Substitutions in a helical minibinder against thiamine-phosphate synthase

The binder covers a surface of thiamine-phosphate synthase from Acetobacteraceae formed by two helices and their adjoining loops. Aliphatic side chains make a hydrophobic patch there, bordered by polar and charged groups. Every structure and binding effect described here is computed, not measured.

Target sequence: MTGIGRFYPIAGTAEEVERVAALGARFIQLRFKSTDRAHIVEEVSRALASCRHYHAQLVVNDHWEVALEQGASYIHLGQEDLETADLTRIRRGGLKLGVSTHSHEELNKALAVKPDYVALGPIWETTLKVMPWKPQGLERVREWATLIDPLPLVAIGGVTLARCRSCLEAGAHSVAVVSDIFRHSDLEGQTRKWQQALGEVS

Starting binder, 83 residues: MTKEELKRFFLEGAREAYKLYQAARASDDEELERRFFELMNEYFRTLDEVEDAGEDDLDTAAIELLLAVYREFVRLRRERRRR

Computed backbone of the complex, before any changes:
Amino acid sequence: MTGIGRFYPIAGTAEEVERVAALGARFIQLRFKSTDRAHIVEEVSRALASCRHYHAQLVVNDHWEVALEQGASYIHLGQEDLETADLTRIRRGGLKLGVSTHSHEELNKALAVKPDYVALGPIWETTLKVMPWKPQGLERVREWATLIDPLPLVAIGGVTLARCRSCLEAGAHSVAVVSDIFRHSDLEGQTRKWQQALGEVS
Amino acid sequence: MTKEELKRFFLEGAREAYKLYQAARASDDEELERRFFELMNEYFRTLDEVEDAGEDDLDTAAIELLLAVYREFVRLRRERRRR
């Protein structure tokens, strides 16, 4: 069974999921922002088919009901979504769960729901303007890794190619990436560089 | 105890509480699972207080809280072994 890998691209569309899966990414999140359920179902279905074809693990962000209906096996929830999701249905449905954290309070809440991994971020300053979050830094990566061992830790937020190995060295099991790959003019080349830097050759 | 020494102590305690929580969960002991999780929460809360404190604000009250949390940890660990 393919577990969480060191390289964790977070794609915004099913097309992007397919592109990195074809390049050998084995653990890929679909983070598709929409309020149109039909579009969400279509994107999740396409991403899931691509991941099955390339033998990659799909993680569906937020849309846990669609994930259940489409036969996905892994979801990711932020703190707000964690408060509103039906965790009993999620667990009964056999979904593995990743949870975002930004503080000790949030880590406590995440651990209470018995997740399959915890994410910590942002590690560095990021251009994503979801909320004003203070950068955590590598010392917090070391702290989280120590606290939750052997539960996998994902480092996310502001991670570039030059920085990604430092997250592993600090104790993260996995390094997630968004813009440094998906906004790069050479997506294929950048993906291969990330895989090489993290020791995940396709 | 310096601020860094207190932070390290509470971090180690939180890690041990989490390990015991995981063991209780693996054995389906819901009562012990809940109690170890509550202990872990106390270590996390205390760690936040230590991180926010100035070096000169660490005092007898902080040490007494640390000892109270530690005594509860020892009690819960002893209870785990009896089961």
């Amino acid at each position: 069974m393919t577990g969480i890998g060191r390289f964790y691209p977070i794609a915004g569309t099913a097309e992007e999921v397919e592109r990195v899966a074809a390049l050998g990414a084995r653990f890929i999140q679909l983070r598709f922002k929409s309020t149109d359920r039909a579009h969400i179902v279509e994107e999740v279905s396409r991403a899931l088919a691509s991941c099955r074809h390339y033998h990659a693990q799909l993680v569906v962000n937020d849309h846990w009901e669609v994930a259940l209906e489409q036969g996905a096996s892994y979801i990711h929830l932020g703190q707000e979504d964690l408060e509103t999701a039906d965790l009993t249905r999620i667990r009964r449905g056999g979904l593995k769960l990743g949870v975002s954290t930004h503080s000790h309070e949030e880590l406590n809440k995440a651990l209470a729901v018995k997740p399959d991994y915890v994410a910590l971020g942002p590690i560095w300053e990021t251009t994503l303007k979801v909320m004003p979050w203070k950068p955590q830094g590598l010392e917090r990566v070391r702290e989280w890794a120590t606290l939750i061992d052997p539960l996998p830790l994902v480092a996310i937020g502001g991670v570039t190619l030059a920085r990604c190995r430092s997250c592993l060295e600090a104790g993260a099991h996995s390094v997630a990436v968004v813009s440094d790959i998906f906004r790069h003019s050479d997506l294929e080349g950048q993906t291969r560089k990330w895989q090489q830097a993290l020791g995940e050759v396709s | 105890m310096t601020k860094e020494e207190l932070k390290r102590f509470f971090l180690e305690g939180a890690r041990e509480a989490y390990k015991l929580y995981q063991a209780a969960r693996a054995s389906d002991d819901e009562e012990l699972e809940r109690r170890f999780f509550e202990l872990m929460n106390e270590y996390f809360r205390t760690l936040d207080e230590v991180e926010d404190a100035g070096e000169d604000d660490l005092d007898t009250a902080a040490i007494e809280l640390l000892l109270a949390v530690y005594r509860e940890f020892v009690r819960l660990r002893r209870e785990r072994r009896r089961r």

The binder's first helix lies mainly against target residues 143 to 148, and its second against residues 104 to 114. Each variant is made from the running best, initially this starting design.

(1) Should the binder carry F44K, its affinity is predicted to fall. F44, on the second helix, rests against target L107, N108, L111 and L147, whereas the lysine variant cannot be placed reliably. Burying a charge among leucines is the likely cost.

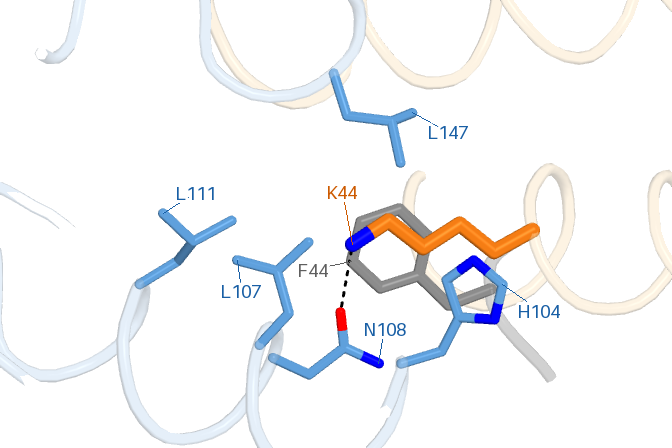
F44K beside target L107, N108, L111 and L147, with the old side chain gray, the new one orange and target residues blue. Each close-up shows one of several predicted models, with close polar atoms joined by dashes; only those that persist from model to model count as bonds in the text.

(2) Following L11W+R15M+R25W+L47V, the modelled complex is less stable. Originally, L11 meets target E143, T146 and L147, while R15, R25 and L47 meet target T146, K114 and H104, respectively. No dependable arrangement emerges afterwards. Tryptophan may crowd the interface, but no single substitution can be blamed.

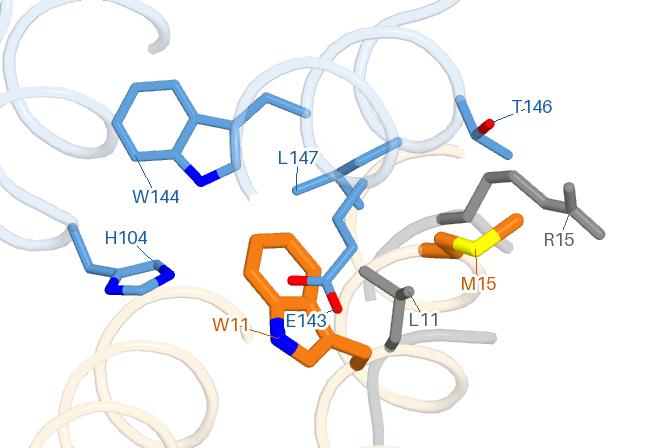
L11W+R15M with target E143, T146 and L147.

(3) Predicted binding strength for the R15E variant seems lower than for the running best. R15, on the first helix, lies against target T146, and the variant's placement is uncertain. Glutamate is shorter and may be unwelcome near the target's acidic E143.

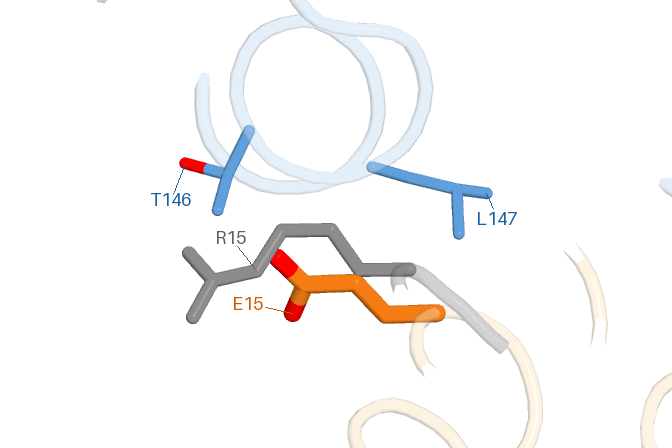
R15E with target T146 and L147.

(4) Were the binder to take on E51I, the expected result would be a loss of binding. E51, on the second helix, forms a salt bridge with target R140 but also approaches the like-charged E143. The variant has no trustworthy bound structure, and the loss suggests that the attraction outweighs the repulsion here.

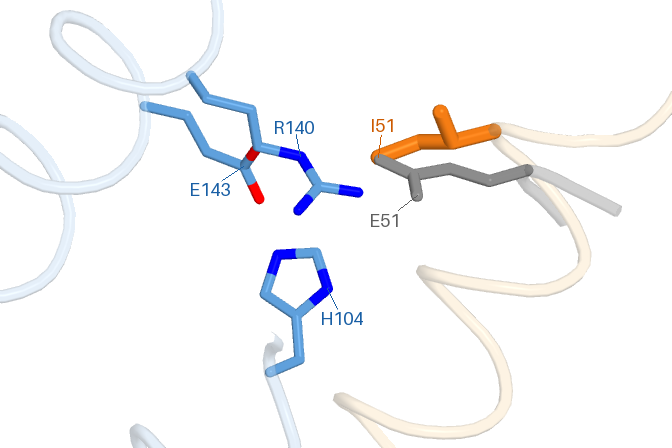
E51I with target H104, R140 and E143.

(5) Should the binder carry Y18R+Y21W+F37M+E51L, its computed affinity will fall. Beforehand, Y18 covers target L111 and I148, Y21 grazes the patch's edge, F37 meets target N108 and A112, and E51 pairs with target R140. The new contacts are unresolved. Charge on the hydrophobic patch and removal of the salt bridge could both contribute.

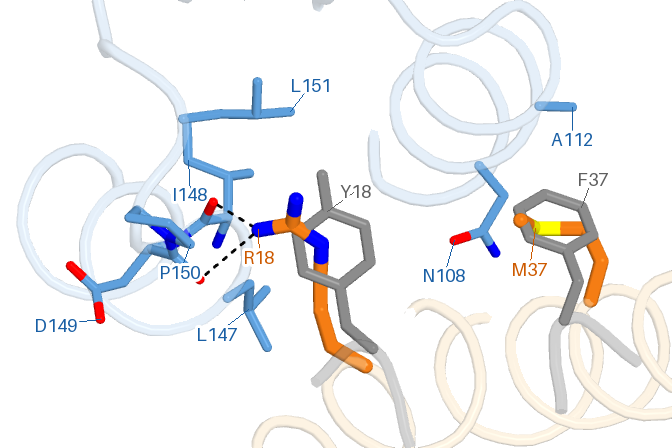
Y18R+F37M with target N108, A112 and I148.

(6) Following E33P+F44N+L47M+E51D, the complex is predicted to be less stable, and its geometry is uncertain. E33 can no longer form its salt bridge with target K114, the ring of F44 is gone, and the side chains facing target H104 and R140 change. Proline may also disturb the second helix, though these effects cannot be separated.

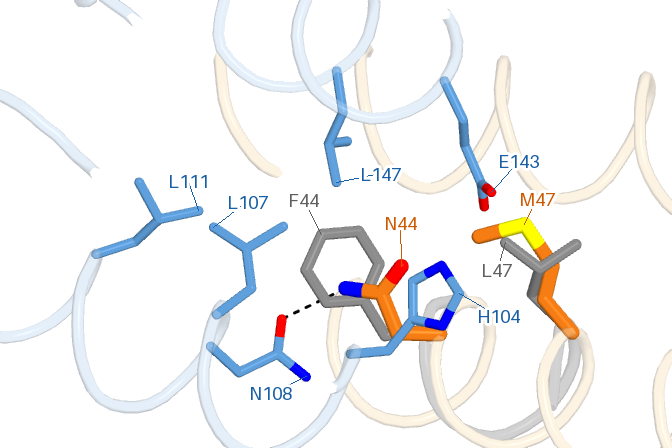
F44N+L47M with target H104, L107, L111 and L147.

(7) Modelled binding strength for the L47A variant seems level with the running best. Alanine gives up leucine's contact with target H104, and F44 leaves target L107. Possibly in compensation, R15 reaches target L147 and E51 is no longer near target E143. The substitution is not retained.

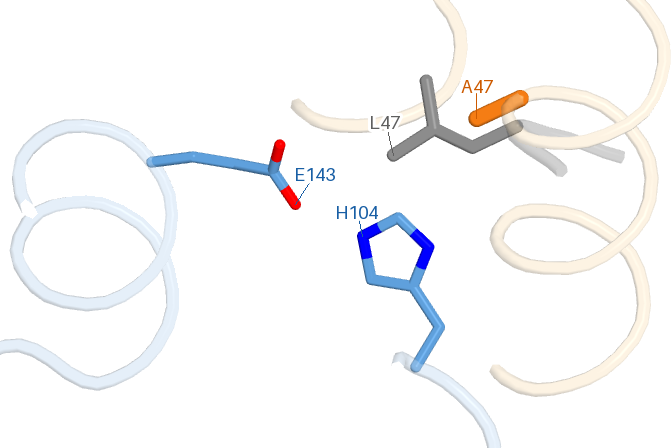
L47A with target H104 and E143.

(8) Were the binder to take on L47F, essentially no change in binding would be expected. Phenylalanine keeps the contact with target H104. Target L147 trades binder L11 for R15, and D48 packs less against H104. Position 47 thus appears tolerant of size, and the starting design remains the running best.

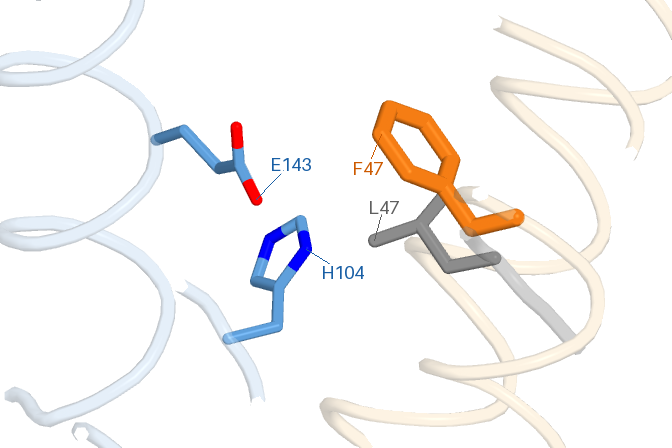
L47F with target H104 and E143.

(9) Should the binder carry F37Y, its predicted affinity will rise. This second-helix ring still lies on target N108 and A112, and now also forms a hydrogen bond with N108. The hydroxyl probably adds a polar interaction at no cost to packing. F37Y is carried forward.

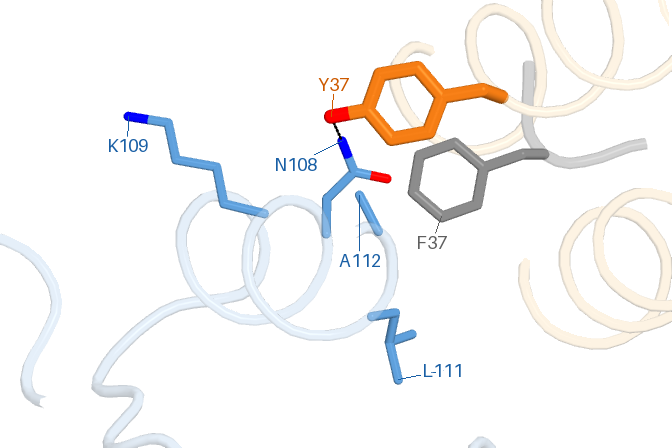
F37Y with target N108 and A112.

(10) Following Y37N, the computed complex is less stable. Tyrosine supplies both packing and a hydrogen bond at target N108, while the asparagine variant finds no convincing position. Asparagine can form hydrogen bonds too, but presumably lacks the ring's reach and surface, so Y37 stays.

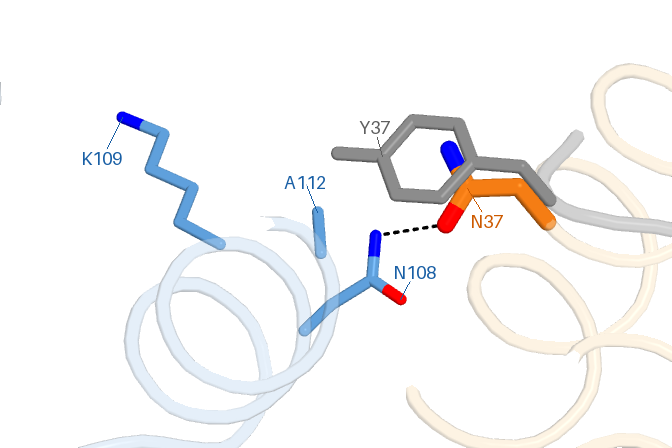
Y37N with target N108, K109 and A112.

(11) Predicted binding strength for the K7R variant seems level with the running best. K7, on the first helix, only brushes target E143, and arginine makes no lasting contact. Exchanging positive side chains at this margin apparently matters little, and lysine is kept.

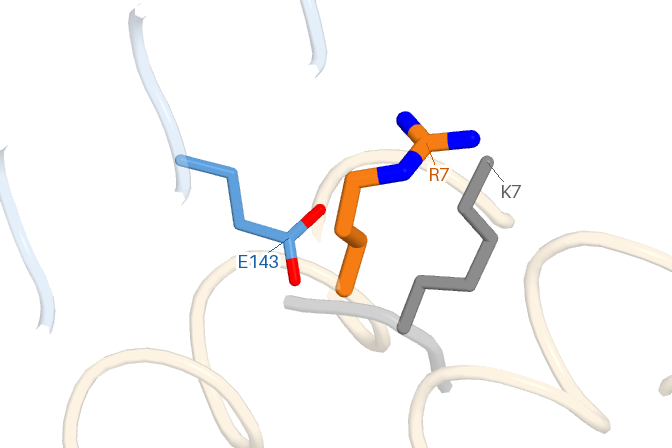
K7R with target E143.

(12) Were the binder to take on R15L+R25L+Y37Q+V69I, the predicted result would be a large loss of binding. In the running best, R15 touches target T146, R25 lies along target K114 and bonds to the A112 backbone, and Y37 engages target N108. V69, on the third helix, has no regular partner. The variant cannot be positioned with confidence, and losing both arginines with the ring plausibly compounds the damage.

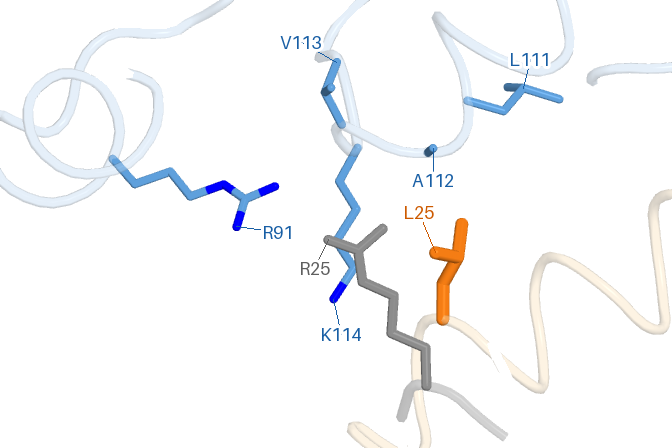
R25L with target L111, A112 and K114.

(13) Should the binder carry N41S, its affinity is expected to rise. N41, on the second helix, both presses against target N108 and hydrogen-bonds to it, whereas serine keeps only the bond. The smaller side chain may fit more easily between binder Y37 and F44. N41S joins the running best.

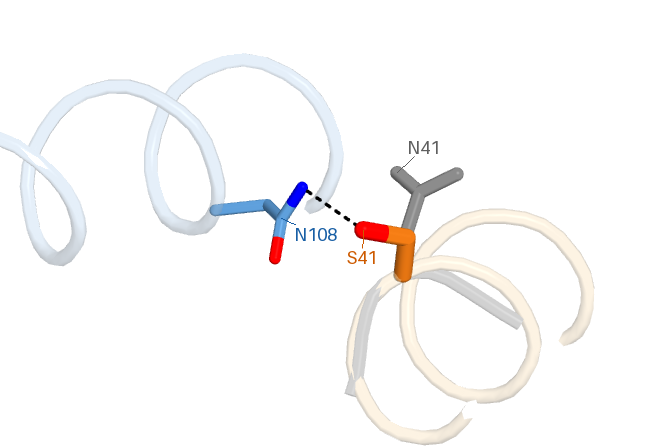
N41S with target N108.

(14) Following E16R+L20A+Q22R+V50F, the modelled complex is more stable. None of the original residues holds a target contact, and of the new ones only R22 skims the target, at D149 and P150. Elsewhere, A14 gains contact with target L147, while R15 loses a hydrogen bond to the target's T146 backbone. These shifts do not clearly explain the gain, and all four substitutions are adopted together.

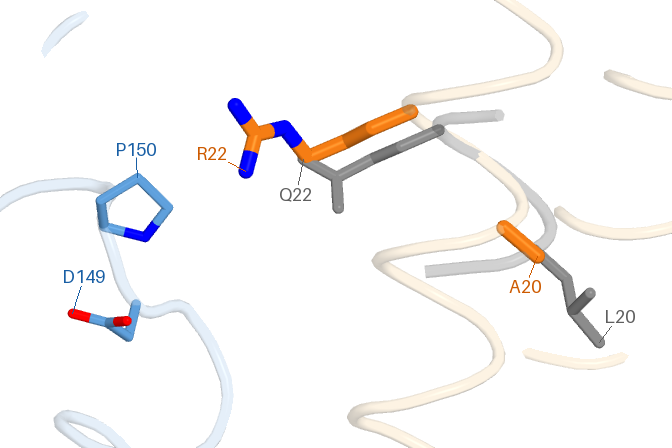
Q22R+L20A with target D149 and P150.

(15) Computed binding strength for the D48H variant seems far lower than for the running best. D48, on the second helix, hydrogen-bonds to the backbone of target H104 and E105 and to the H104 side chain, despite the nearby charge of E105. Histidine scarcely reaches H104. A short carboxylate suits the exposed amides at the start of a helix, which probably explains the preference.

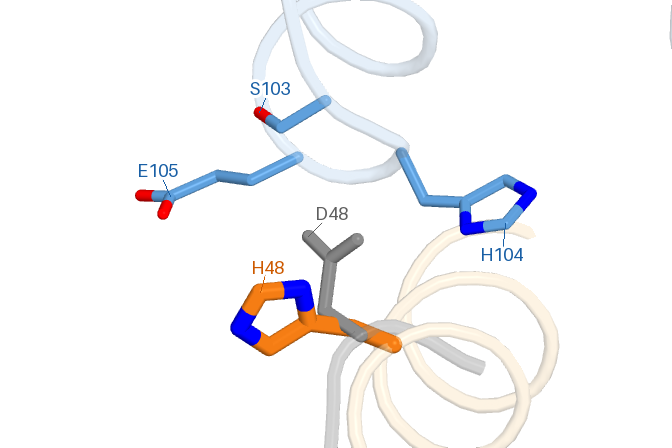
D48H with target S103, H104 and E105.

(16) Were the binder to take on E42R, the predicted result would be an improvement in binding. Neither side chain at this second-helix position consistently touches the target, so contacts offer no explanation. Longer-range electrostatics or the binder's own stability may be involved. E42R is retained.

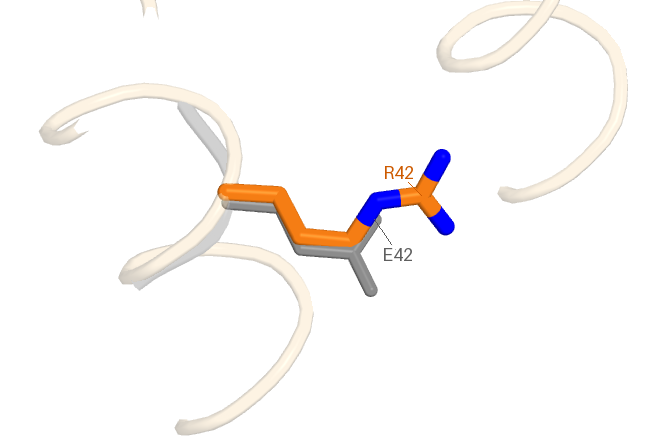
E42R, with no target residue close enough to be drawn.

(17) Should the binder carry L11Y+R25M+L47R+D48E, its modelled affinity will fall sharply. Y11 gains hydrogen bonds to target H104 and E143, but M25 loses arginine's bond to the target's L111 backbone, R47 brings like charge near target R140, and E48 misses the target's E105 backbone. K7 also loses a salt bridge it has by now formed with target E143, and A14 and Y37 each give up a contact. Together these costs appear to outweigh the new bonds.

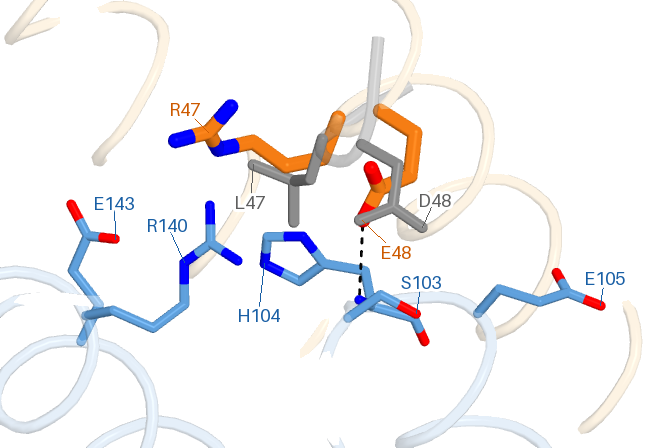
D48E+L47R with target H104, E105 and R140.

(18) Following L11V, the complex is predicted to be less stable. Valine keeps this first-helix position against target E143 and adds L147, but A14 leaves L147 and Y37 loses its hydrogen bond to the target's N108 backbone. The shorter, β-branched residue may alter how the helices sit, and leucine is kept.

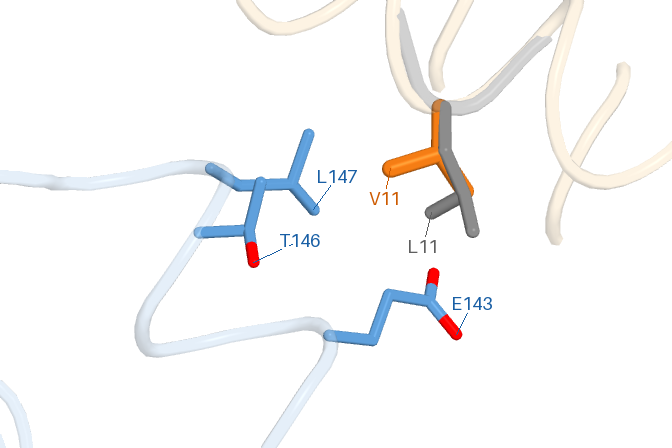
L11V with target E143, T146 and L147.

The best design overall is variant 16, which carries E16R+L20A+Q22R+F37Y+N41S+E42R+V50F. It is predicted to bind far better than the starting design, through a confidently modelled interface.

Final sequence: MTKEELKRFFLEGARRAYKAYRAARASDDEELERRFYELMSRYFRTLDEFEDAGEDDLDTAAIELLLAVYREFVRLRRERRRR

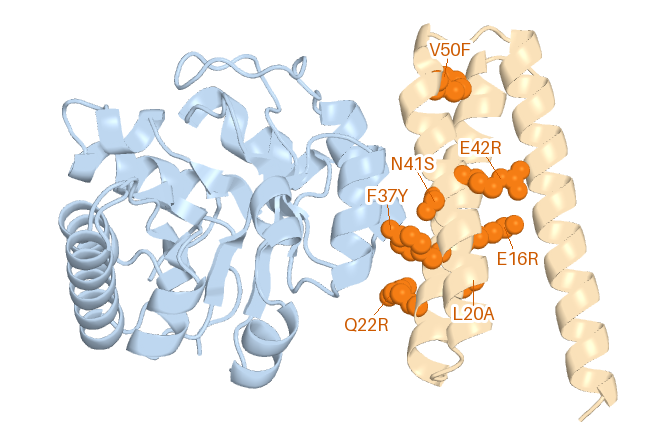
The whole final complex, with the target pale blue, the binder pale orange and side chains that differ from the start as orange spheres.

For this target, the predictions favor a hydrophobic center surrounded by closely fitted hydrogen bonds. Binder F44, Y18, M40 and A14 cover the patch formed by target L107, L111, L147 and I148. Target N108 is best served, among the residues tried, by tyrosine at binder position 37 and a small serine at 41, while the target backbone at H104 and E105 favors aspartate at 48. On the first helix, leucine is preferred at 11 and arginine at 15. Binder R25 adds a bond to the target backbone, although it is never varied alone. Arginine at 42 helps without direct contact, while position 7 accepts either lysine or arginine and position 47 accepts small or large nonpolar residues.

The predictions argue against lysine at 44, glutamate at 15, a small polar replacement for the ring at 37 and histidine at 48. They also disfavor isoleucine at 51 in the starting design, even though the E51 salt bridge is absent from the final interface. Replacing several contacting residues at once lowers predicted binding in every case tried, even when new hydrogen bonds appear.